The target is a bacterial cupin type-1 domain-containing protein, and the sequence shown may be one domain of it. The binder is a nanobody (VHH) of 119 residues.

Target sequence: MNQPLKISLNSQNSFKLKDLTMKLSESEAFFDGNTEVHFHFSDLYMVISGKATVIIGNKFTGGVEIEDGEIRNCKIENPVKYEIKKGDLLLIPAGFAHKVKTGRFKFMQFVIKIPYGEVI

Starting nanobody: QVQLVESGGGLVQAGGSLRLSCGASGTTVSFNYMGWYRQASGKQRELVASIFRRISENYADSVKGRFTISRDNAKNTVYLQMNSLKPEDTAVYYCKALELRLGRSSTYWGQGTQVTVSS

Numbering runs sequentially along each chain rather than following an antibody scheme. The target's site includes Phe39 and His40, a stretch from Asn58 to Gly62, the acidic Glu65 and Asp68, and loops around Gly95 and Tyr116. The nanobody meets it with all three CDR loops and part of its framework.

All structures and binding effects here are model predictions, and experiments might show something different. Every replacement is in the nanobody, and each variant is compared with the parent sequence, meaning the best design so far.

## Position 59 in CDR2

Q: The binder's Tyr59 lies beside the target's Gly62. What does Y59L do?

A: It is computed to be neutral, so the parent sequence stays. Tyr59 and Leu59 make the same backbone-to-backbone hydrogen bond with Gly62, which probably explains why the ring is dispensable. The binder's Ile55 and Ser56 pick up contacts nearby, with no net benefit.

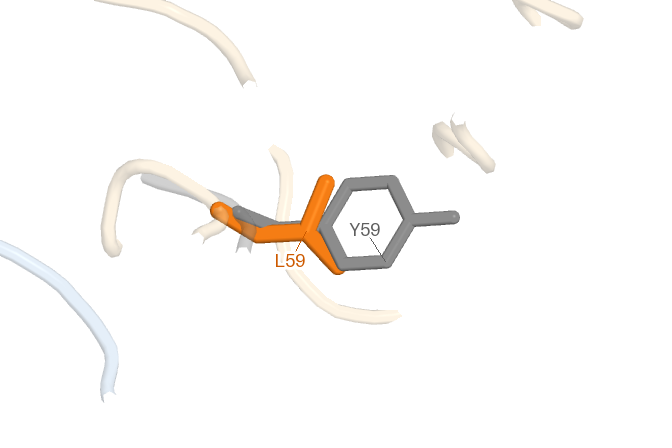
Y59L, with no target residue near enough to draw; close-ups show the old side chain in gray, the new one in orange and target residues in blue. These views use one predicted model apiece and draw its polar contacts as dashes; the text goes by what most predictions agree on, which may be fewer bonds.

## Position 96 in CDR3

Q: What happens with K96Q, which swaps a charged side chain for a neutral, polar one?

A: The replacement is computed to be unfavorable and is dropped. The binder's Lys96 forms salt bridges with the target's Glu65 and Asp68, whereas the Gln96 variant has no reliably predicted binding mode. Glutamine can donate hydrogen bonds, but this acidic patch seems to need a positive charge.

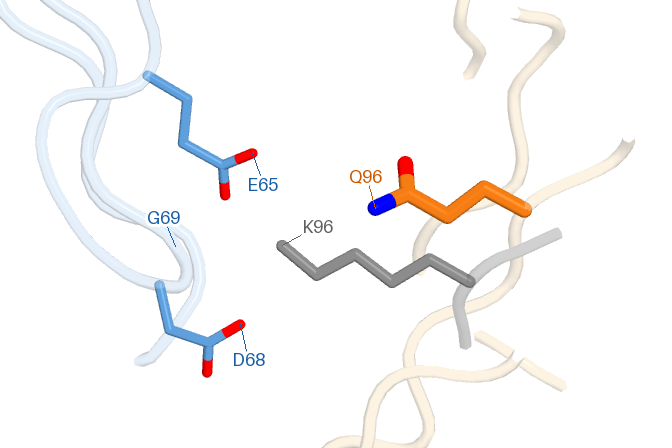
K96Q with the target's Glu65, Asp68 and Gly69.

## Position 103 in CDR3

Q: Does adding a small polar side chain through G103N matter?

A: The effect is computed to be neutral, and glycine stays. Both Gly103 and Asn103 only graze the target's Asp19, so the added amide appears to find little to do.

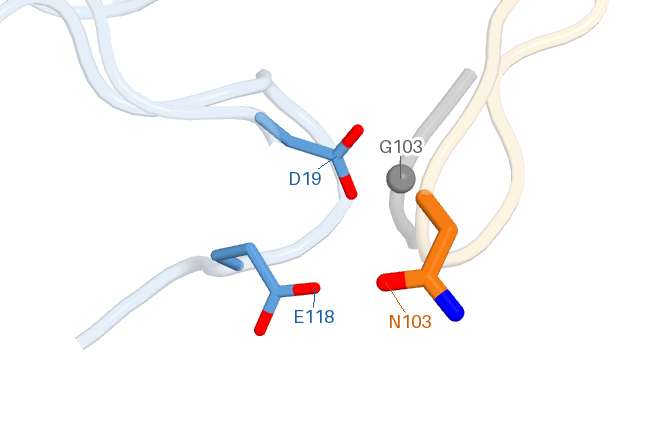
G103N with the target's Asp19 and Glu118.

## Positions 52 and 53 in CDR2

Q: How does the double replacement F52D/R53L fare?

A: It is computed to be unfavorable and is not kept. In the parent sequence, Phe52 rests against the target's Phe39, Ala94 and Gly95, while Arg53 pairs with the target's Glu118. The variant cannot be placed on the target with confidence. Putting a charge against a nonpolar surface and removing a salt bridge could each hurt, and their effects cannot be separated here.

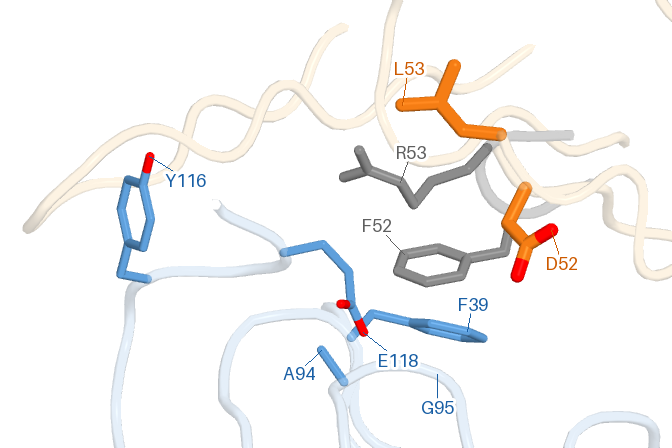
F52D/R53L with the target's Phe39, Ala94, Gly95, Tyr116 and Glu118.

## Position 58 in CDR2

Q: The binder's Asn58 sits against the target's Phe60. What follows when N58G removes its side chain?

A: This is computed to be strongly favorable, and the variant becomes the parent sequence. Gly58 hardly meets Phe60, but its neighbors gain. The binder's Ile55 makes a backbone hydrogen bond to the target's Asn58 and packs against the target's Phe96, and the binder's Ser56 settles against that same asparagine. Glycine may let CDR2 fit more closely. Similar Ile55 contacts appeared with Y59L to no advantage, however, so they are unlikely to be the whole explanation.

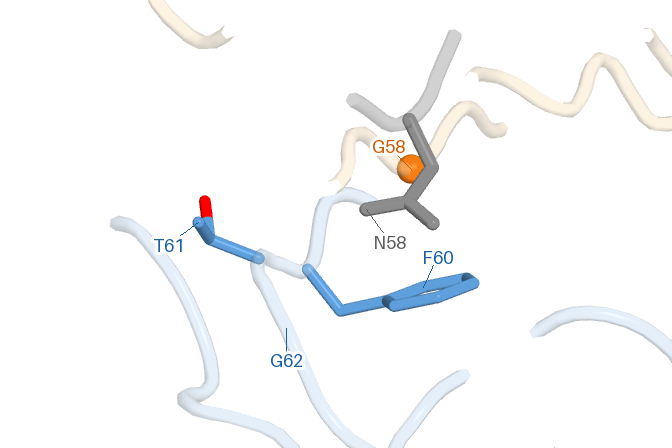
N58G with the target's Phe60, Thr61 and Gly62.

## Positions 56 and 101

Q: What comes of shortening side chains in both CDR2 and CDR3 with S56A/R101G?

A: The pair is computed to be favorable, and both replacements are carried forward. Ser56 packs against the target's Asn58 and hydrogen-bonds to the backbone of its Gly95. Ala56 gives up that bond, keeps the packing and adds contact with the target's Phe96, a suitable partner for a methyl group.

Arg101 only skims the target's Tyr116, and Gly101 lies loosely along Pro115, Tyr116 and Gly117. Elsewhere, the binder's Asn32 gains packing and a hydrogen bond with the Gly117 backbone, and its Leu100 gains packing on the target's His40. Either replacement, or both, could be responsible.

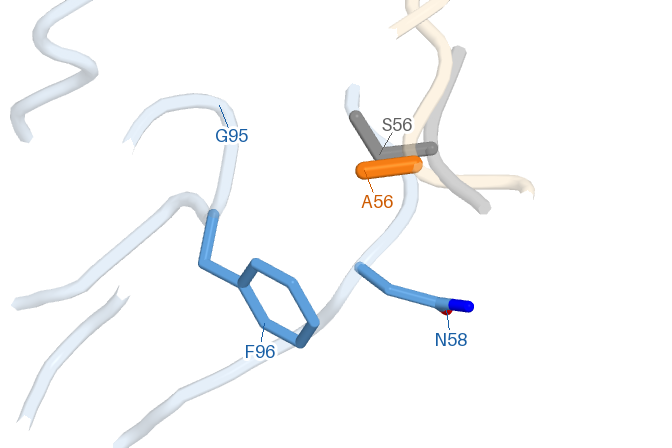
S56A with the target's Asn58, Gly95 and Phe96.

## Position 33 in CDR1

Q: What is the effect of Y33D, which trades an aromatic ring for a short acid?

A: It is computed to be strongly unfavorable, so tyrosine stays. The binder's Tyr33 packs against the target's Phe39, which Asp33 scarcely reaches, and the binder's Asn32 loses its hold on the target's Gly117. A carboxylate prefers water and is probably a poor neighbor for a phenyl ring.

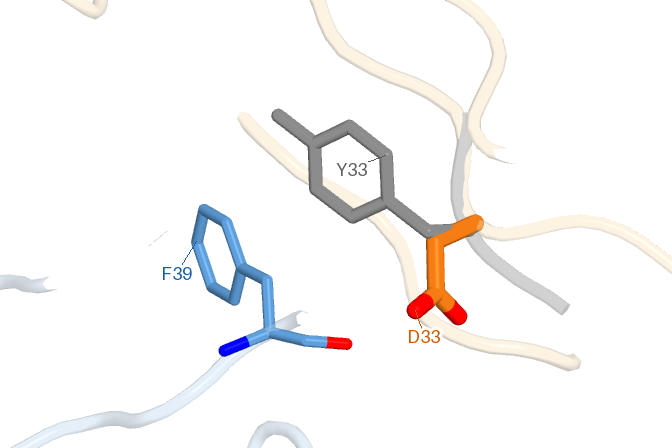
Y33D with the target's Phe39.

## Methionine at position 33

Q: And if the same position takes a flexible, nonpolar side chain, as in Y33M?

A: That is computed to be favorable, giving a new parent sequence. Met33 packs against the target's Phe39, as Tyr33 does. The binder's Gly103 gains a backbone-to-backbone hydrogen bond with the target's Pro115, while its Asn32 stops packing on Gly117. Methionine may mold to the ring better than rigid tyrosine can.

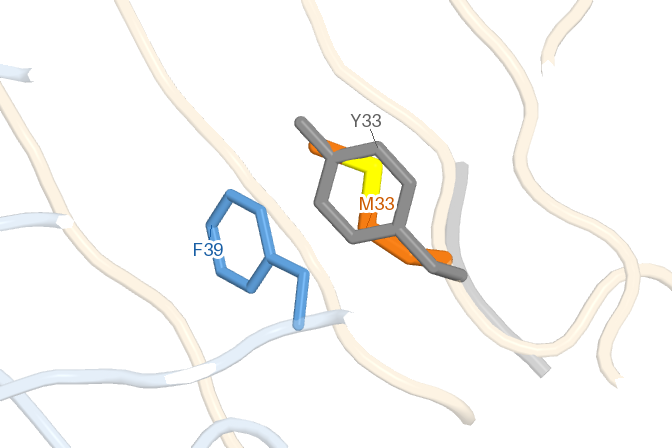
Y33M with the target's Phe39.

## Histidine at position 59

Q: How does a smaller, more polar ring do in Y59H?

A: The change is computed to be neutral and is not adopted. Tyr59 now makes backbone-to-backbone hydrogen bonds with the target's Phe60 and Gly62, and His59 preserves them. As with leucine, the main chain seems to do the work.

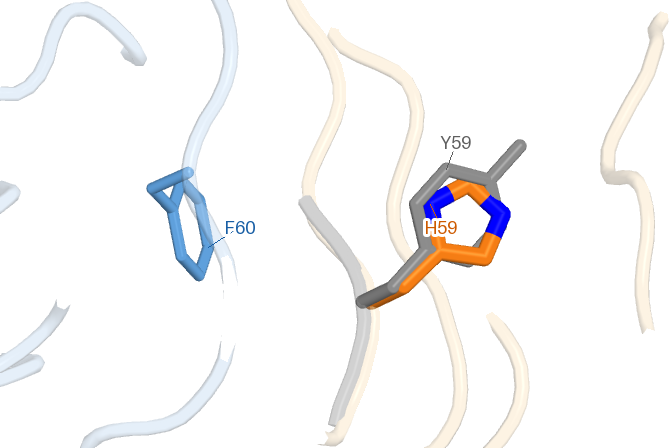
Y59H with the target's Phe60.

## Positions 96 and 101 in CDR3

Q: What does K96Y/G101T do to the predicted interface?

A: The combination is computed to be unfavorable, and the parent sequence stands. Tyr96 only brushes the target's His40 and Asp68, where Lys96 forms salt bridges with Glu65 and Asp68. Thr101 makes no consistent contact, losing glycine's light touch on the target's Pro115 to Gly117, and the binder's Ala56 slips off the target's Gly95. Given K96Q, the lost charge is a likely cause, though threonine may contribute.

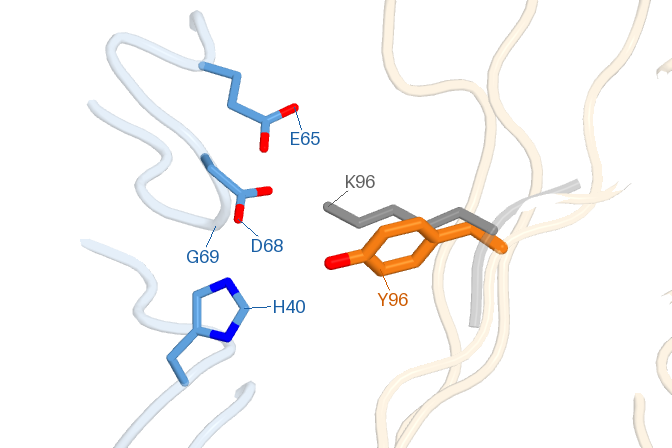
K96Y with the target's His40, Glu65, Asp68 and Gly69.

## Positions 59 and 103

Q: What results from Y59I/G103Y, which removes a ring from CDR2 and adds one to CDR3?

A: This variant is computed to be unfavorable and is set aside. Ile59 retains the backbone bonds to the target's Phe60 and Gly62 and adds packing on Thr61, to which the binder's Lys64 also gains a hydrogen bond. Tyr103 packs against the target's Asp19, but glycine's backbone bond to Pro115 is gone. That loss may outweigh the gains, although neither replacement is tested alone.

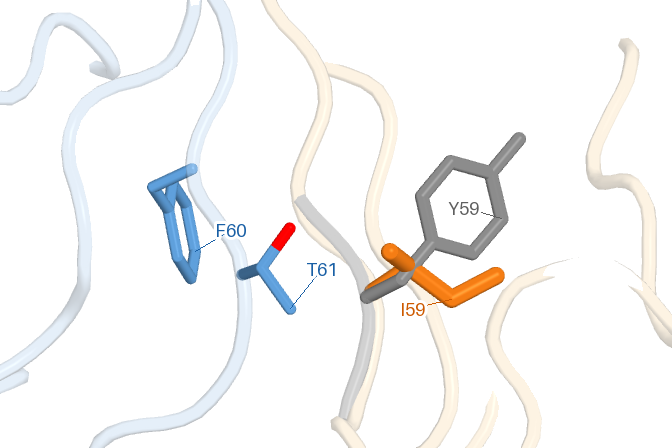
Y59I with the target's Phe60 and Thr61.

## Position 57 in CDR2

Q: What happens when E57F exchanges an acid for an aromatic ring?

A: The outcome is computed to be strongly unfavorable, and glutamate remains. The binder's Glu57 pairs its backbone with the target's Asn58 and Phe60 and lies against the target's Lys59. With Phe57, no dependable complex is predicted. Unlike position 59, this backbone-bonded position appears sensitive to its side chain, perhaps because glutamate complements the lysine's charge or because the ring crowds the pairing.

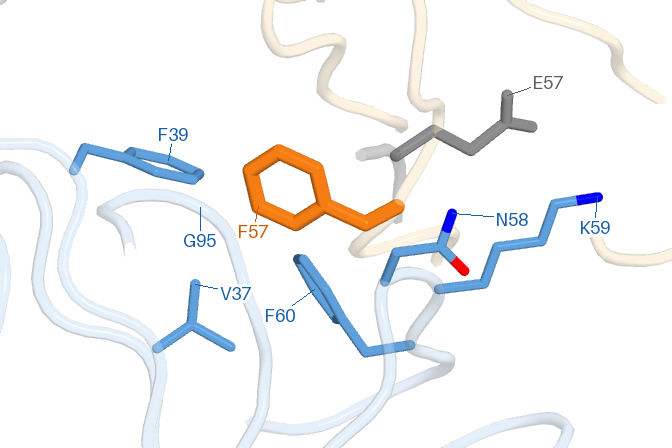
E57F, laid onto the earlier design's pose, with the target's Val37, Phe39, Asn58, Lys59, Phe60 and Gly95.

## Isoleucine at position 58

Q: How does G58I fare, placing a hydrophobic side chain near the target's Phe60?

A: It is computed to be strongly unfavorable, so glycine is retained. The binder's Gly58 makes only glancing contact with Phe60, and the Ile58 variant yields no trustworthy pose. Since glycine beats both asparagine and isoleucine, the position probably has little room or needs glycine's backbone freedom.

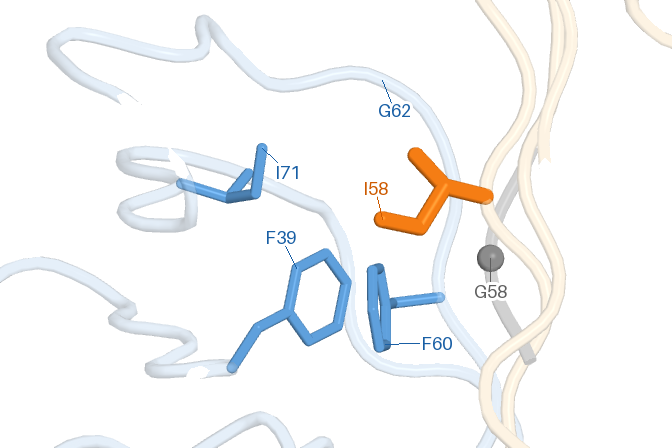
G58I with the target's Phe39, Phe60, Gly62 and Ile71.

## Positions 55 and 105

Q: What is the net effect of I55G/S105L, in CDR2 and CDR3 respectively?

A: Together they are computed to be favorable, and both enter the parent sequence. Gly55 only grazes the target's Asn58, giving up isoleucine's backbone bond to it and the packing on Phe96. Leu105 packs against the target's His40 as Ser105 does, but without the hydrogen bond.

The binder's Leu47 gains packing on the target's Phe39, and its Arg54 gains a salt bridge with Glu118. Meanwhile, the binder's Lys96 loses the target's Glu65, Leu98 leaves His40, and Gly103 loses its bond to Pro115. This mixed exchange does not clearly explain the gain, and neither replacement can be credited alone.

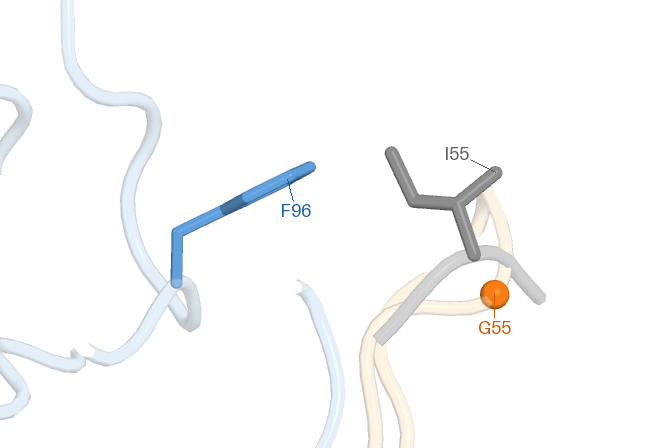
I55G with the target's Phe96.

## Isoleucine at position 105

Q: Does moving the side chain's branch point with L105I make a difference?

A: It is computed to be neutral, so leucine stays. Both residues pack against the target's His40, and the binder's Leu98 regains contact with that histidine without a clear benefit. Either nonpolar shape seems acceptable here.

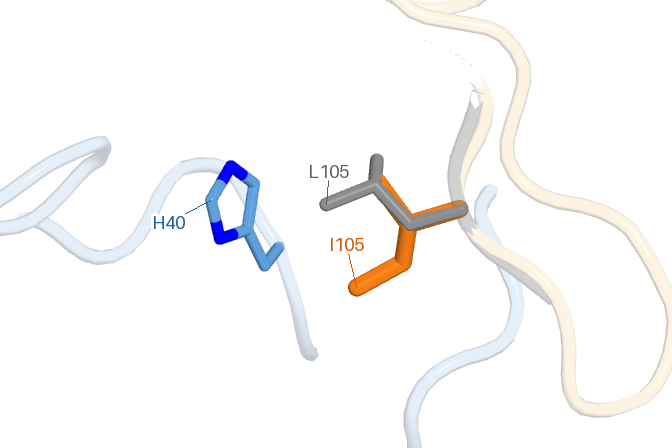
L105I with the target's His40.

## Positions 52 and 96

Q: How does F52M/K96H compare with the parent sequence?

A: The pair is computed to be unfavorable and is discarded. Met52 covers the same target residues as Phe52, namely Phe39, Ala94 and Gly95, although the binder's Ala56 loses contact with Gly95. His96 has no stable partner, so lysine's salt bridge with the target's Asp68 disappears. Histidine is shorter and mostly uncharged at neutral pH, making it the likelier cause, but a cost from methionine cannot be excluded.

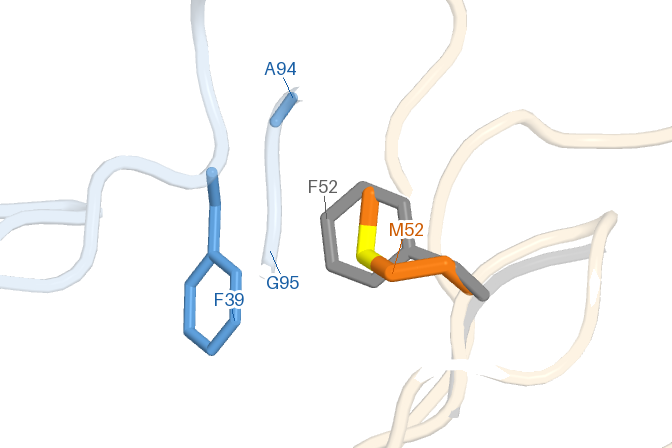
F52M with the target's Phe39, Ala94 and Gly95.

## Isoleucine at position 33

Q: What does M33I do, exchanging one hydrophobic residue for another?

A: The replacement is computed to be strongly unfavorable, and methionine stays. Both side chains pack against the target's Phe39, so the contacts do not account for the drop. Isoleucine branches close to the backbone and is shorter than methionine or tyrosine, so shape or reach may matter.

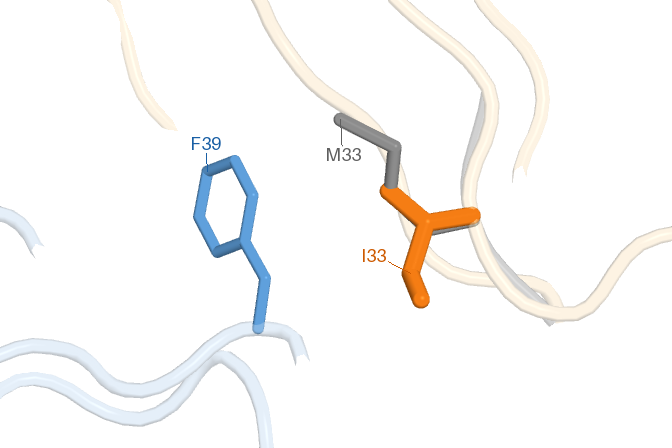
M33I with the target's Phe39.

## What the target wants

The best design is the I55G/S105L variant, which differs from the start by Y33M/I55G/S56A/N58G/R101G/S105L. It is computed to be far more favorable than the starting nanobody, and its interface is predicted with confidence.

Final sequence: QVQLVESGGGLVQAGGSLRLSCGASGTTVSFNMMGWYRQASGKQRELVASIFRRGAEGYADSVKGRFTISRDNAKNTVYLQMNSLKPEDTAVYYCKALELGLGRLSTYWGQGTQVTVSS

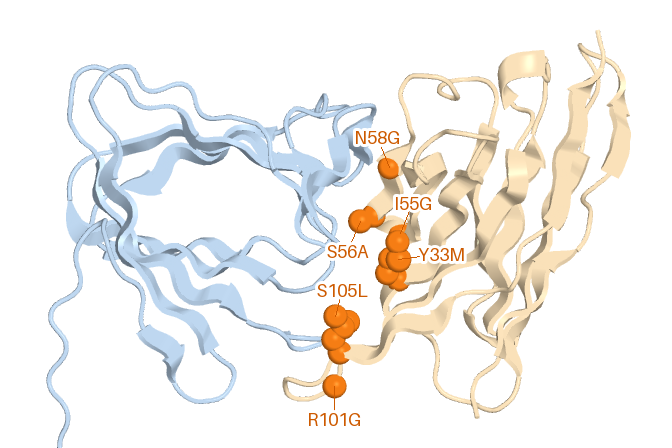
The final complex, with the target in pale blue, the binder in pale orange and side chains that differ from the start as orange spheres.

The predictions favor a largely nonpolar cover for the target's Phe39, supplied by the binder's Met33, Leu47, Ser50 and Phe52. Methionine does best among the residues tried at 33. Near the target's His40, the binder uses Leu100 and either leucine or isoleucine at 105.

Along the target's Asn58 to Gly62, the predictions favor backbone pairing through the binder's positions 57 and 59. Position 57 prefers glutamate, which forms a salt bridge with the target's Lys59 in the final design. Position 58 prefers glycine, while 59 accepts tyrosine, leucine or histidine. Small residues at 55, 56 and 101 also fit, though they were adopted only in paired replacements.

The target's acids are best met with positive charge: the binder's Lys96 faces Asp68, Arg53 and Arg54 face Glu118, and Lys64 faces Glu77. The evidence is firmest for Lys96, as every variant lacking it is computed to be unfavorable. The predictions argue against removing that charge, putting aspartate or isoleucine at 33, adding bulk at 58, or placing phenylalanine at 57.